Ranking antibody Fv variants against a bacterial nucleotidyl transferase domain protein

The target is a bacterial polymerase nucleotidyl transferase domain-containing protein: MLYDVLQEKRDLILKIADDHGIYNVRVFGSVARHEDGPTSDLDLLVEFEKDRSLFDLVRFKQEIEDILGIKVDVVTENAIHWGMKEDVVNGAIQL

The starting Fv is: VH: EVQLVQSGAEVKKPGESLKISCKGSGYDFEFSNTGWVRQMPGKGLEWMGIIIYVLDEARYSPSFQGQVTISADKSITTAYLQWSSLKASDTAMYYCARREYDSGGRERELWGQGTLVTVSS VL: DIVMTQTPLSSPVTLGQPASISCRSSQSLNSIESLLQLSWLQQRPGQPPRLLIYEVSTRASGVPDRFSGSGAGTDFTLKISRVEAEDVGVYYCMQRDRGQLTFGGGTKVEIK

Predicted structure:
Amino acid sequence: MLYDVLQEKRDLILKIADDHGIYNVRVFGSVARHEDGPTSDLDLLVEFEKDRSLFDLVRFKQEIEDILGIKVDVVTENAIHWGMKEDVVNGAIQL
Amino acid sequence: EVQLVQSGAEVKKPGESLKISCKGSGYDFEFSNTGWVRQMPGKGLEWMGIIIYVLDEARYSPSFQGQVTISADKSITTAYLQWSSLKASDTAMYYCARREYDSGGRERELWGQGTLVTVSS
Amino acid sequence: DIVMTQTPLSSPVTLGQPASISCRSSQSLNSIESLLQLSWLQQRPGQPPRLLIYEVSTRASGVPDRFSGSGAGTDFTLKISRVEAEDVGVYYCMQRDRGQLTFGGGTKVEIK
């Protein structure tokens, strides 16, 4: 359900990401597994230009939340707990 | 330039239905959701709810759930607020609003000019 | 649910003098995400509201530098360093969460 919306709005999401210096946008969690329900969060795994601040990441999150009307969690690979990193990255789907 | 243009003032009687509109122009309508705000005479601003265009789903403030219907017609870039049965207490100014972001990520906010709805016997 | 409480309800001010408006949130705004959610609106008589300050302290485009915002936690302040006639109106603090808005009750600034 939400996965199909993400594919339909892919170009918009990626343009917003680019405006904030965010790239390699991937989906993980329940949406990536097609297991999302009406109350599911959207989990995004991203990379981010080194000269950008945490404010850019939070603004990106909030813009996507505004568009979709749901909670969005945005994480980087370095922020993932080392014990879960391989599973999250391997299960992530490129947007 | 981006604009929100609302339908004109309305004078109605209790029990009548009403649908007011907010037409956007000069932007990509589907990417910025439209919200509705009530302002009763001499009072502050009250959030009513928002249409989430990508989901085709309205989200309402608890005070307005079941009291109004928020909808949109994306083909004509228009959001709507409607009542099935107006009450005198619905007399108010109604604004549409949407949040925009410029190319530098700076926040912009657009408000329609307002629609005065008067409901009286 | 968040409640935004503004004081004072009315602020009569002599032209050229400062004004200060307070907004208290029922929930603490003490992280980057929370700080990015707090805004101030201005509504001049007979006009729709307009965005004045966002992200606690960032002036919207075209807003004069006599307007400033500050605060953290639960307490936020809008200041007008020198009130001008065009500043008459009602000021609202506002919080945003996933597209939903919560407004303070408003503070009327008027010239005495």
């Amino acid at each position: 359900m939400l996965y199909d919306v993400l594919q339909e709005k892919r170009d918009l999401i990626l343009k917003i990401a680019d405006d904030h210096g965010i790239y390699n946008v991937r989906v993980f969690g329940s949406v990536a597994r097609h297991e999302d329900g009406p109350t599911s969060d959207l989990d995004l795994l991203v990379e981010f230009e080194k000269d950008r601040s945490l404010f850019d990441l939070v603004r990106f999150k909030q813009e996507i939340e505004d568009i979709l009307g749901i909670k969005v969690d945005v994480v980087t690979e370095n922020a993932i707990h080392w014990g879960m990193k391989e599973d999250v990255v391997n299960g992530a789907i490129q947007l | 330039e981006v604009q929100l243009v609302q339908s004109g003032a309305e004078v109605k009687k209790p029990g009548e239905s009403l649908k007011i509109s907010c037409k956007g122009s000069g932007y990509d309508f589907e990417f910025s959701n439209t919200g509705w705000v009530r302002q009763m005479p001499g009072k502050g601003l009250e959030w009513m709810g928002i249409i989430i265009y990508v989901l085709d789903e309205a989200r309402y403030s608890p005070s307005f759930q079941g009291q109004v219907t928020i909808s949109a017609d994306k083909s004509i870039t228009t959001a709507y607020l409607q009542w099935s049965s107006l009450k005198a207490s619905d007399t108010a100014m109604y604004y549409c609003a949407r949040r925009e972001y410029d190319s530098g990520g700076r926040e912009r906010e657009l408000w329609g000019q307002g629609t005065l709805v008067t409901v009286s016997s | 649910d968040i409640v935004m409480t503004q004081t004072p309800l009315s602020s009569p001010v002599t032209l050229g003098q400062p004004a200060s408006i307070s907004c208290r949130s029922s929930q603490s705004l003490n992280s980057i995400e929370s700080l990015l959610q707090l805004s101030w609106l201005q509504q001049r008589p007979g006009q729709p509201p307009r965005l004045l300050i966002y992200e606690v302290s960032t002036r919207a485009s075209g807003v004069p530098d006599r307007f400033s915002g500050s605060g953290a936690g639960t307490d936020f302040t809008l200041k007008i360093s020198r009130v001008e006639a065009e500043d008459v109106g009602v000021y609202y603090c506002m919080q945003r969460d996933r597209g939903q808005l919560t407004f303070g009750g408003g503070t009327k600034v008027e010239i005495k």

The site is mostly helical, with hydrophobic patches around L12, F55/V58 and I67/L68 and a polar, largely acidic stretch from K61 to D66. Target residues have no prefix, binder residues carry H: (heavy) or L: (light), and numbering is sequential along each chain. All structures and outcomes here are computed, not measured. Each design modifies the incumbent, the best design so far.

Design 1 is L:R96N, replacing a CDR-L3 arginine that forms a salt bridge with D66. Bottom line: poorer predicted binding. The variant cannot be placed reliably on the target, plausibly because asparagine lacks arginine's charge and reach.

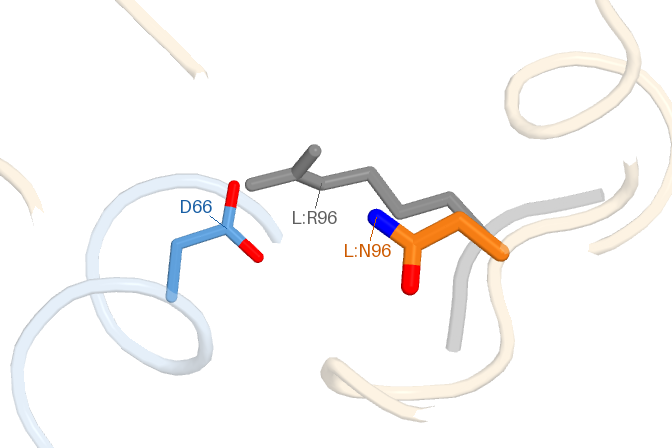
L:R96N beside D66, with the old side chain gray, the new one orange and target residues blue. Throughout, dashed lines are the polar contacts of just the one model drawn; the text goes by what most predictions agree on, which may be fewer bonds.

Design 2 pairs L:E33D with L:L36F in CDR-L1. Both old residues touch V58, and the glutamate also bridges to K61. The predicted result is parity with the incumbent. Aspartate keeps the bridge and adds a hydrogen bond to Q62, and phenylalanine reaches F55, but L:I32 loses L54, so the changes may cancel.

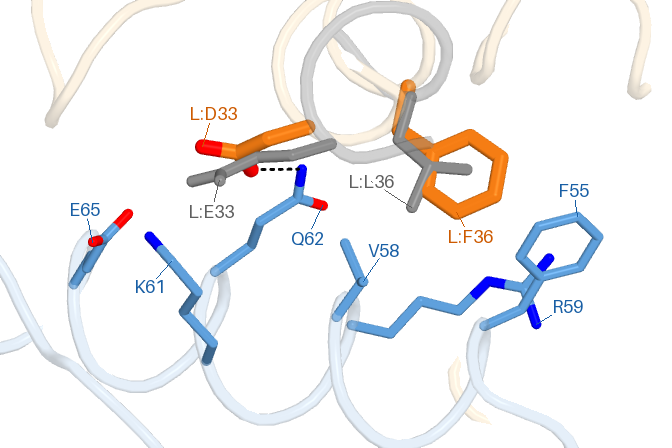
L:E33D and L:L36F with F55, V58, K61 and Q62.

Design 3 combines H:F31L, H:T34I and H:E100Y. Of the old residues, only the CDR-H1 phenylalanine has a steady contact, with L12. This mutant should bind about as the incumbent does. Leucine still rests on L12, apparently an adequate substitute, and the other two positions remain disengaged.

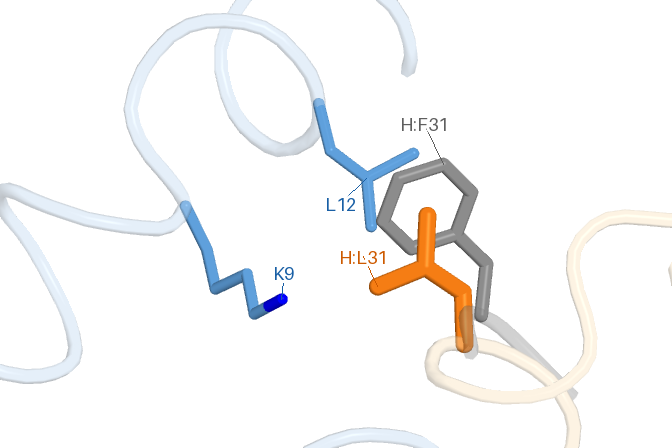
H:F31L with K9 and L12.

Design 4 is L:I32L, at a CDR-L1 isoleucine lying against L54, F55 and V58. When it is introduced, predicted binding holds steady. Leucine keeps only F55, which suggests that exact packing here matters little.

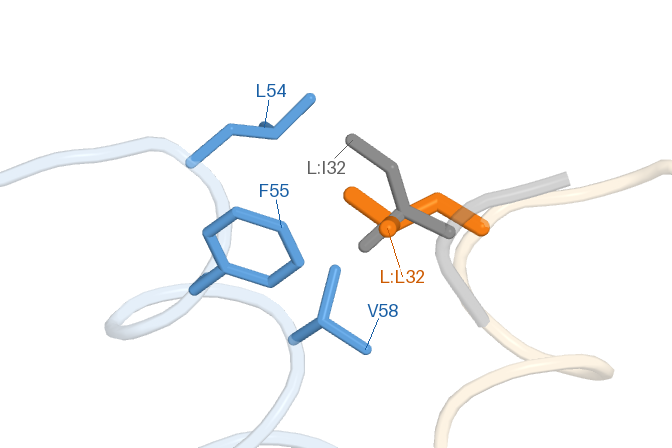
L:I32L with L54, F55 and V58.

Design 5, H:N33F, replaces a CDR-H1 asparagine that hydrogen-bonds to the backbone of D66 and I67. With it in place, modelled binding is far weaker. No dependable pose emerges. Phenylalanine cannot make those bonds and is probably too bulky so near the target's main chain.

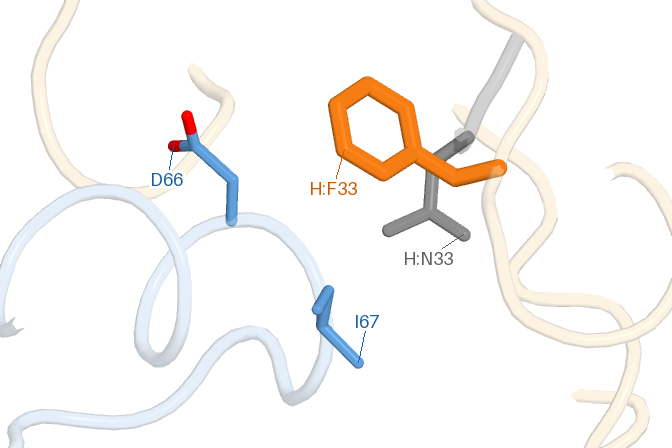
H:N33F with D66 and I67.

Design 6 makes H:R59H, L:E33Q and L:E55Q. The arginine bonds to the G69 backbone, while the glutamates pair with the target's K61 and R59, respectively. So here's the deal: it is predicted to bind worse. Its placement is uncertain. Neutralizing the salt bridges could explain the loss, but so could shortening the arginine.

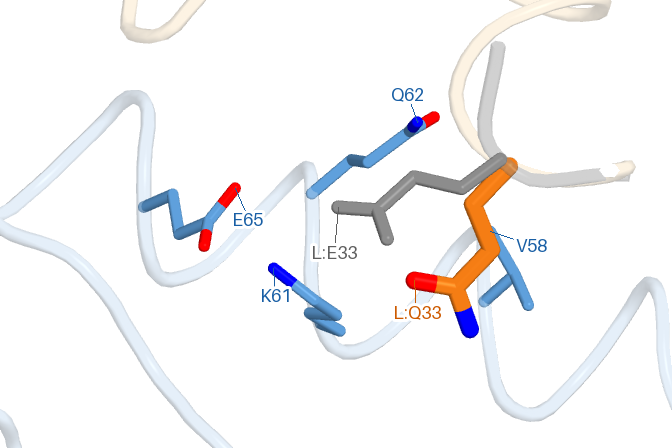
L:E33Q laid onto the earlier design's pose, with V58, K61, Q62 and E65.

Design 7 brings H:Y101E, L:L36Q and L:R96G. The CDR-H3 tyrosine lies against E63 and bonds to D66, the leucine touches V58, and the arginine bridges to D66. Bottom line on this trio: much poorer predicted binding. There is no trustworthy pose to inspect, but adding an acid and removing a base near D66 likely causes repulsion, and glutamine is a less natural partner for V58.

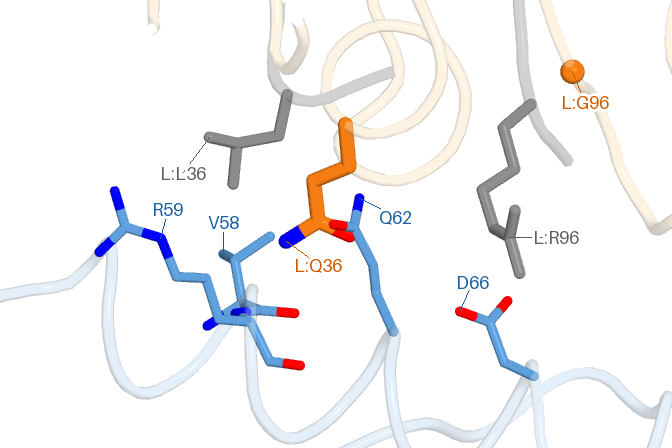
L:L36Q and L:R96G laid onto the earlier design's pose, with V58, R59, Q62 and D66.

Design 8 combines H:F31M, H:V54W and L:I32T. The phenylalanine touches L12, the CDR-H2 valine sits among V5, K9, I67 and L68, and the isoleucine covers the F55 patch. Computed binding comes out level with the incumbent. Methionine touches K9 and L12, tryptophan contacts L2, V5 and L68 and bonds to the L68 backbone, and threonine only grazes V58. Either these positions are tolerant or gains offset losses.

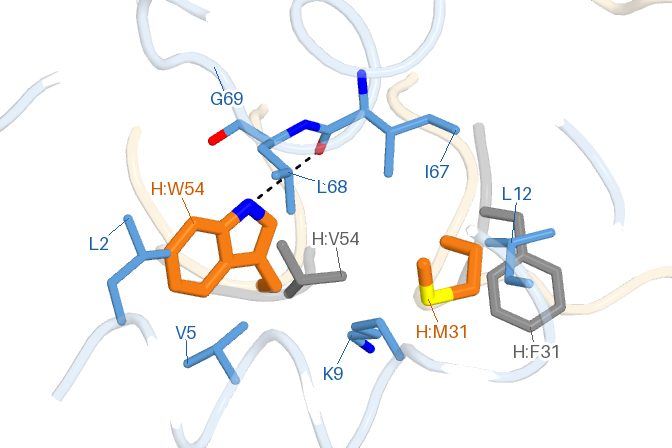
H:V54W and H:F31M with L2, V5, K9, L12 and L68.

Design 9 is H:F31R, again replacing the phenylalanine on L12. This mutant should bind more avidly than the incumbent, and it is carried forward. Arginine lies along L12 and I16 and forms salt bridges with D19 and E63. Its long stem seems to preserve the packing while its charge adds what leucine and methionine cannot, despite nearby K15.

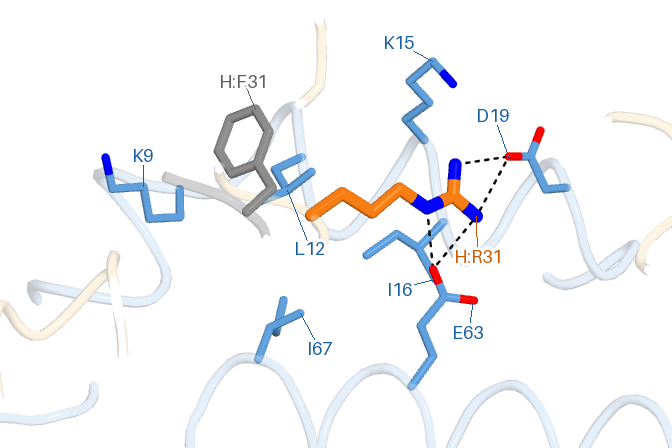
H:F31R with L12, K15, I16, D19 and E63.

Design 10 pairs L:E33D with L:Q37R in CDR-L1, where the glutamate bridges to K61 and the glutamine touches and hydrogen-bonds to Q62. When they are introduced, predicted binding improves, and both are kept. Aspartate holds K61 and adds a bond to Q62, while arginine stays against Q62 and bridges to E65, though close to K61. The pair plausibly complements the opposite charges of K61 and E65, but neither mutation is tested alone.

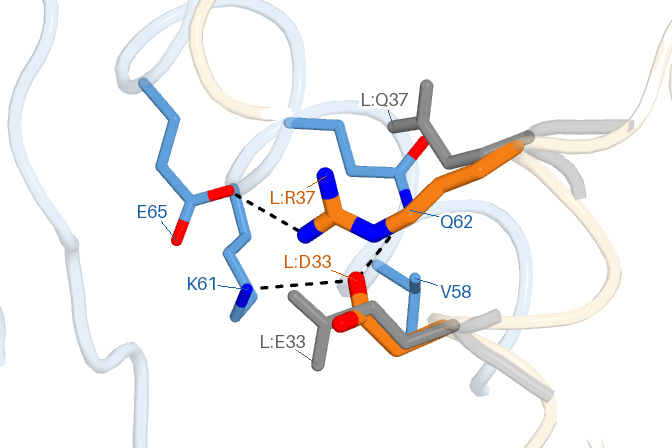
L:E33D and L:Q37R with V58, K61, Q62 and E65.

Design 11, L:G99K, changes a CDR-L3 glycine whose backbone bonds to D66. With lysine in place, modelled binding is weaker. That bond disappears, lysine finds no lasting partner, and H:N33 and H:V54 lose I67. The loop may need glycine's small size or flexibility.

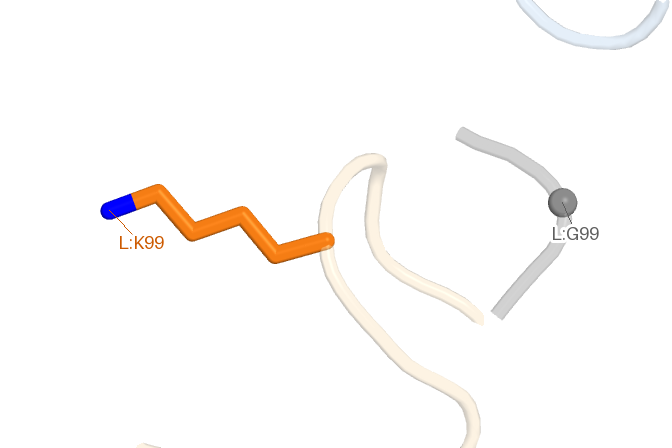
L:G99K, with the old binder laid onto the new pose.

Design 12 makes H:E30V and L:D33H, replacing acids paired with K9 and K61, respectively. Here's the deal with this variant: it is expected to bind far worse. Valine disengages, histidine touches V58, K61 and Q62 without a salt bridge, and L:R37 loses its bridge to E65. Packing apparently cannot replace those charge pairs, though each mutation's share is unknown.

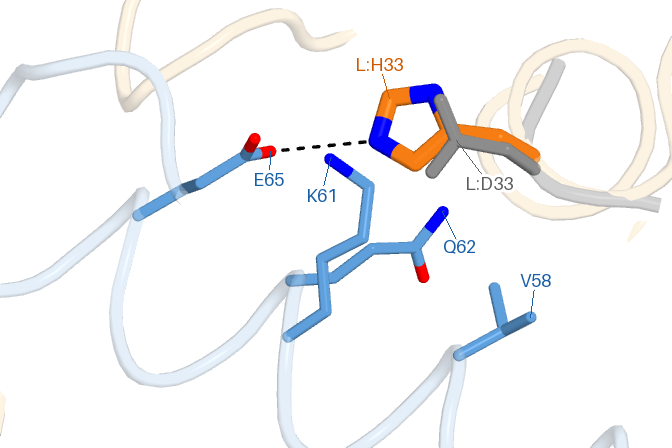
L:D33H with V58, K61, Q62 and E65.

Design 13 combines H:I52L in CDR-H2 with H:S103G and H:G105Y in CDR-H3. The isoleucine touches L68, and the other two have no regular partner. Bottom line: improved predicted binding, so all three join the incumbent. Leucine only brushes D66 through G69, glycine D19 and tyrosine R52, while H:L55 gains L68 and H:N33 loses its bond to I67. These contacts do not really explain the gain.

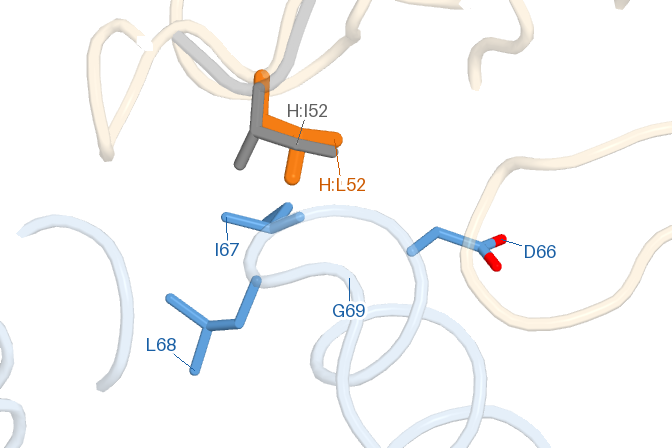
H:I52L with D66, I67, L68 and G69.

Design 14 makes H:R31K, H:L52I and L:I32L. The arginine bridges to D19 and E63, the leucine skims the L68 region, and the isoleucine covers the F55 patch. The computed result is a loss relative to the incumbent. Lysine keeps only L12, H:I52 meets L68 and G69, and L:L32 retains its patch. The lost bridges are a likely cause, although H:L55 also leaves L68 and the reversion may contribute.

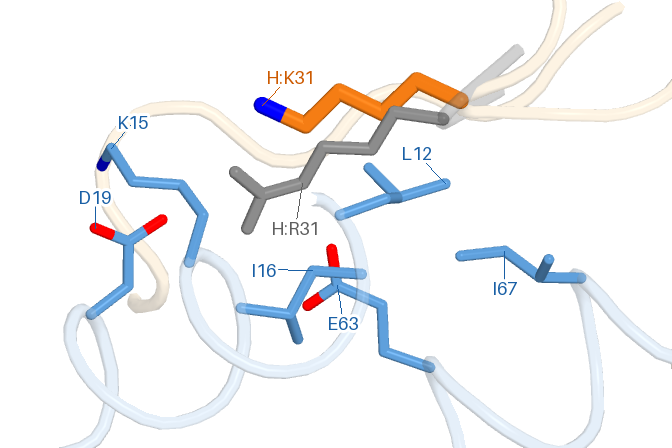
H:R31K with L12, I16, D19 and E63.

Design 15 applies L:I32L alone to the current incumbent, whose isoleucine contacts L54, F55 and V58. This mutant should bind much as the incumbent does, and it is not kept. Leucine makes the same contacts, which points to the heavy-chain mutations as the trouble in design 14.

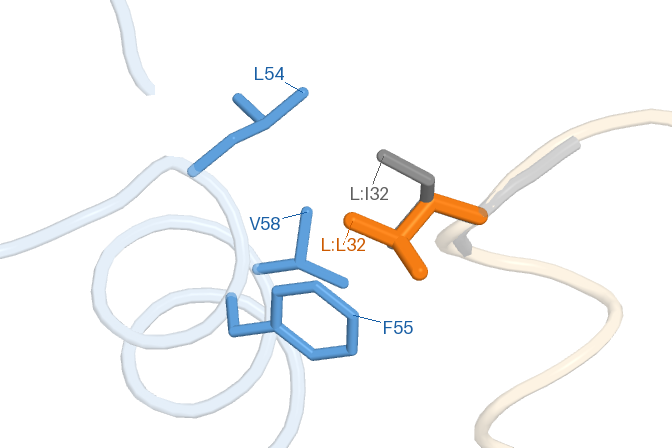
L:I32L beside L54, F55 and V58.

Design 16 is H:L55D, at a CDR-H2 leucine resting on V5 and L68. When it is introduced, predicted binding declines. Aspartate makes no stable contact, presumably because a short, charged side chain prefers water to this hydrophobic surface.

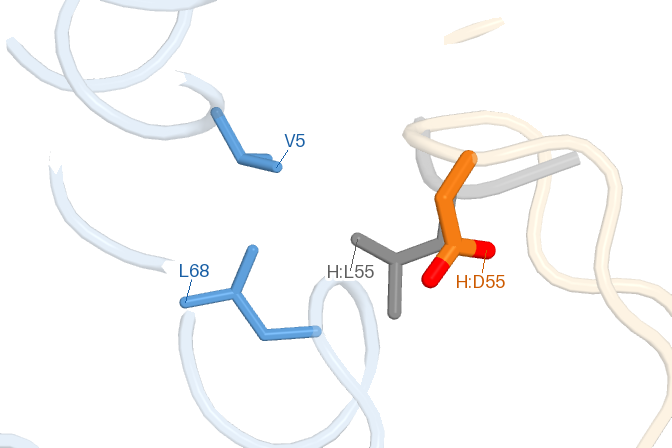
H:L55D with V5 and L68.

Design 17 pairs L:D33S with L:R98T. The aspartate engages V58, K61 and Q62, and the CDR-L3 arginine lies across E65, G69 and I70. With both in place, modelled binding is weaker. Serine merely grazes V58, and threonine keeps G69 and I70 but not E65. Losing the K61 bridge fits designs 6 and 12, but it is not isolated here either.

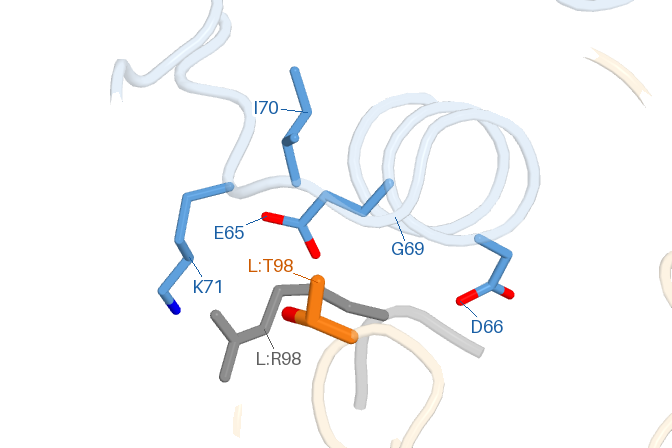
L:R98T with E65, G69 and I70.

Design 18 makes H:R31Y, H:R59K and H:R99H. The first arginine bridges to D19 and E63, the second bonds to the G69 backbone, and the third, in CDR-H3, bridges to D66. So here's the deal: it should bind far worse. Tyrosine rests on L12 and K15, lysine keeps the G69 bond, and histidine hardly reaches D66. Stripping the target's acids of these partners is the probable cause.

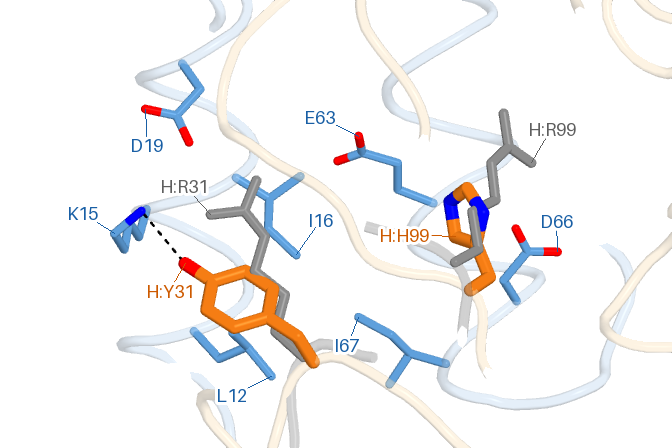
H:R31Y and H:R99H with L12, K15, D19, E63 and D66.

The best overall is design 13, which carries H:F31R, H:I52L, H:S103G, H:G105Y, L:E33D and L:Q37R and is predicted to bind far better than the start: VH: EVQLVQSGAEVKKPGESLKISCKGSGYDFERSNTGWVRQMPGKGLEWMGIILYVLDEARYSPSFQGQVTISADKSITTAYLQWSSLKASDTAMYYCARREYDGGYRERELWGQGTLVTVSS VL: DIVMTQTPLSSPVTLGQPASISCRSSQSLNSIDSLLRLSWLQQRPGQPPRLLIYEVSTRASGVPDRFSGSGAGTDFTLKISRVEAEDVGVYYCMQRDRGQLTFGGGTKVEIK

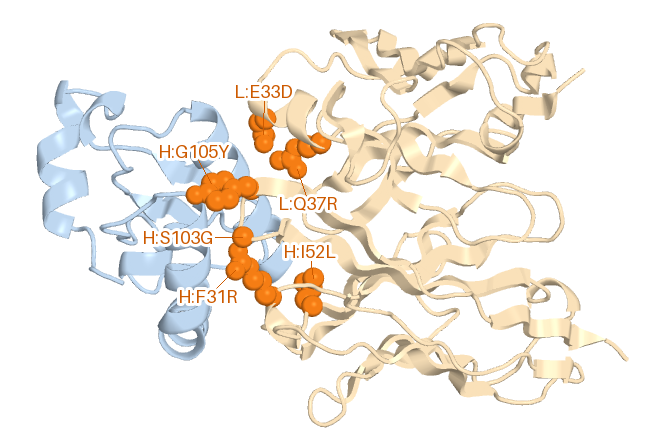
The final complex, with the target pale blue, the binder pale orange and side chains that differ from the start as orange spheres.

Above all, the predictions favor matching this target's charges locally. That means arginines facing its acids, with H:R31 at D19 and E63, H:R99 and L:R96 at D66, and L:R37 at E65. It also means acids facing its bases, with H:E30 at K9, L:D33 at K61 and L:E55 at R59. Single mutations support H:R31 and L:R96, while the rest are inferred from combinations.

Along the D66 to G69 stretch, they favor the small polar H:N33, glycine at L:G99 and probably a long hydrogen-bond donor like H:R59. H:L55 should stay hydrophobic against V5 and L68. H:V54, H:Y101, L:I32 and L:L36 supply further packing, and leucine serves about as well as L:I32. The three mutations of design 13 are favored only as a set. The changes to avoid are bulk at H:N33, lysine at L:G99, an acid at H:L55 and broken salt bridges, including swaps that keep the charge but may not keep the contact, such as H:R31K.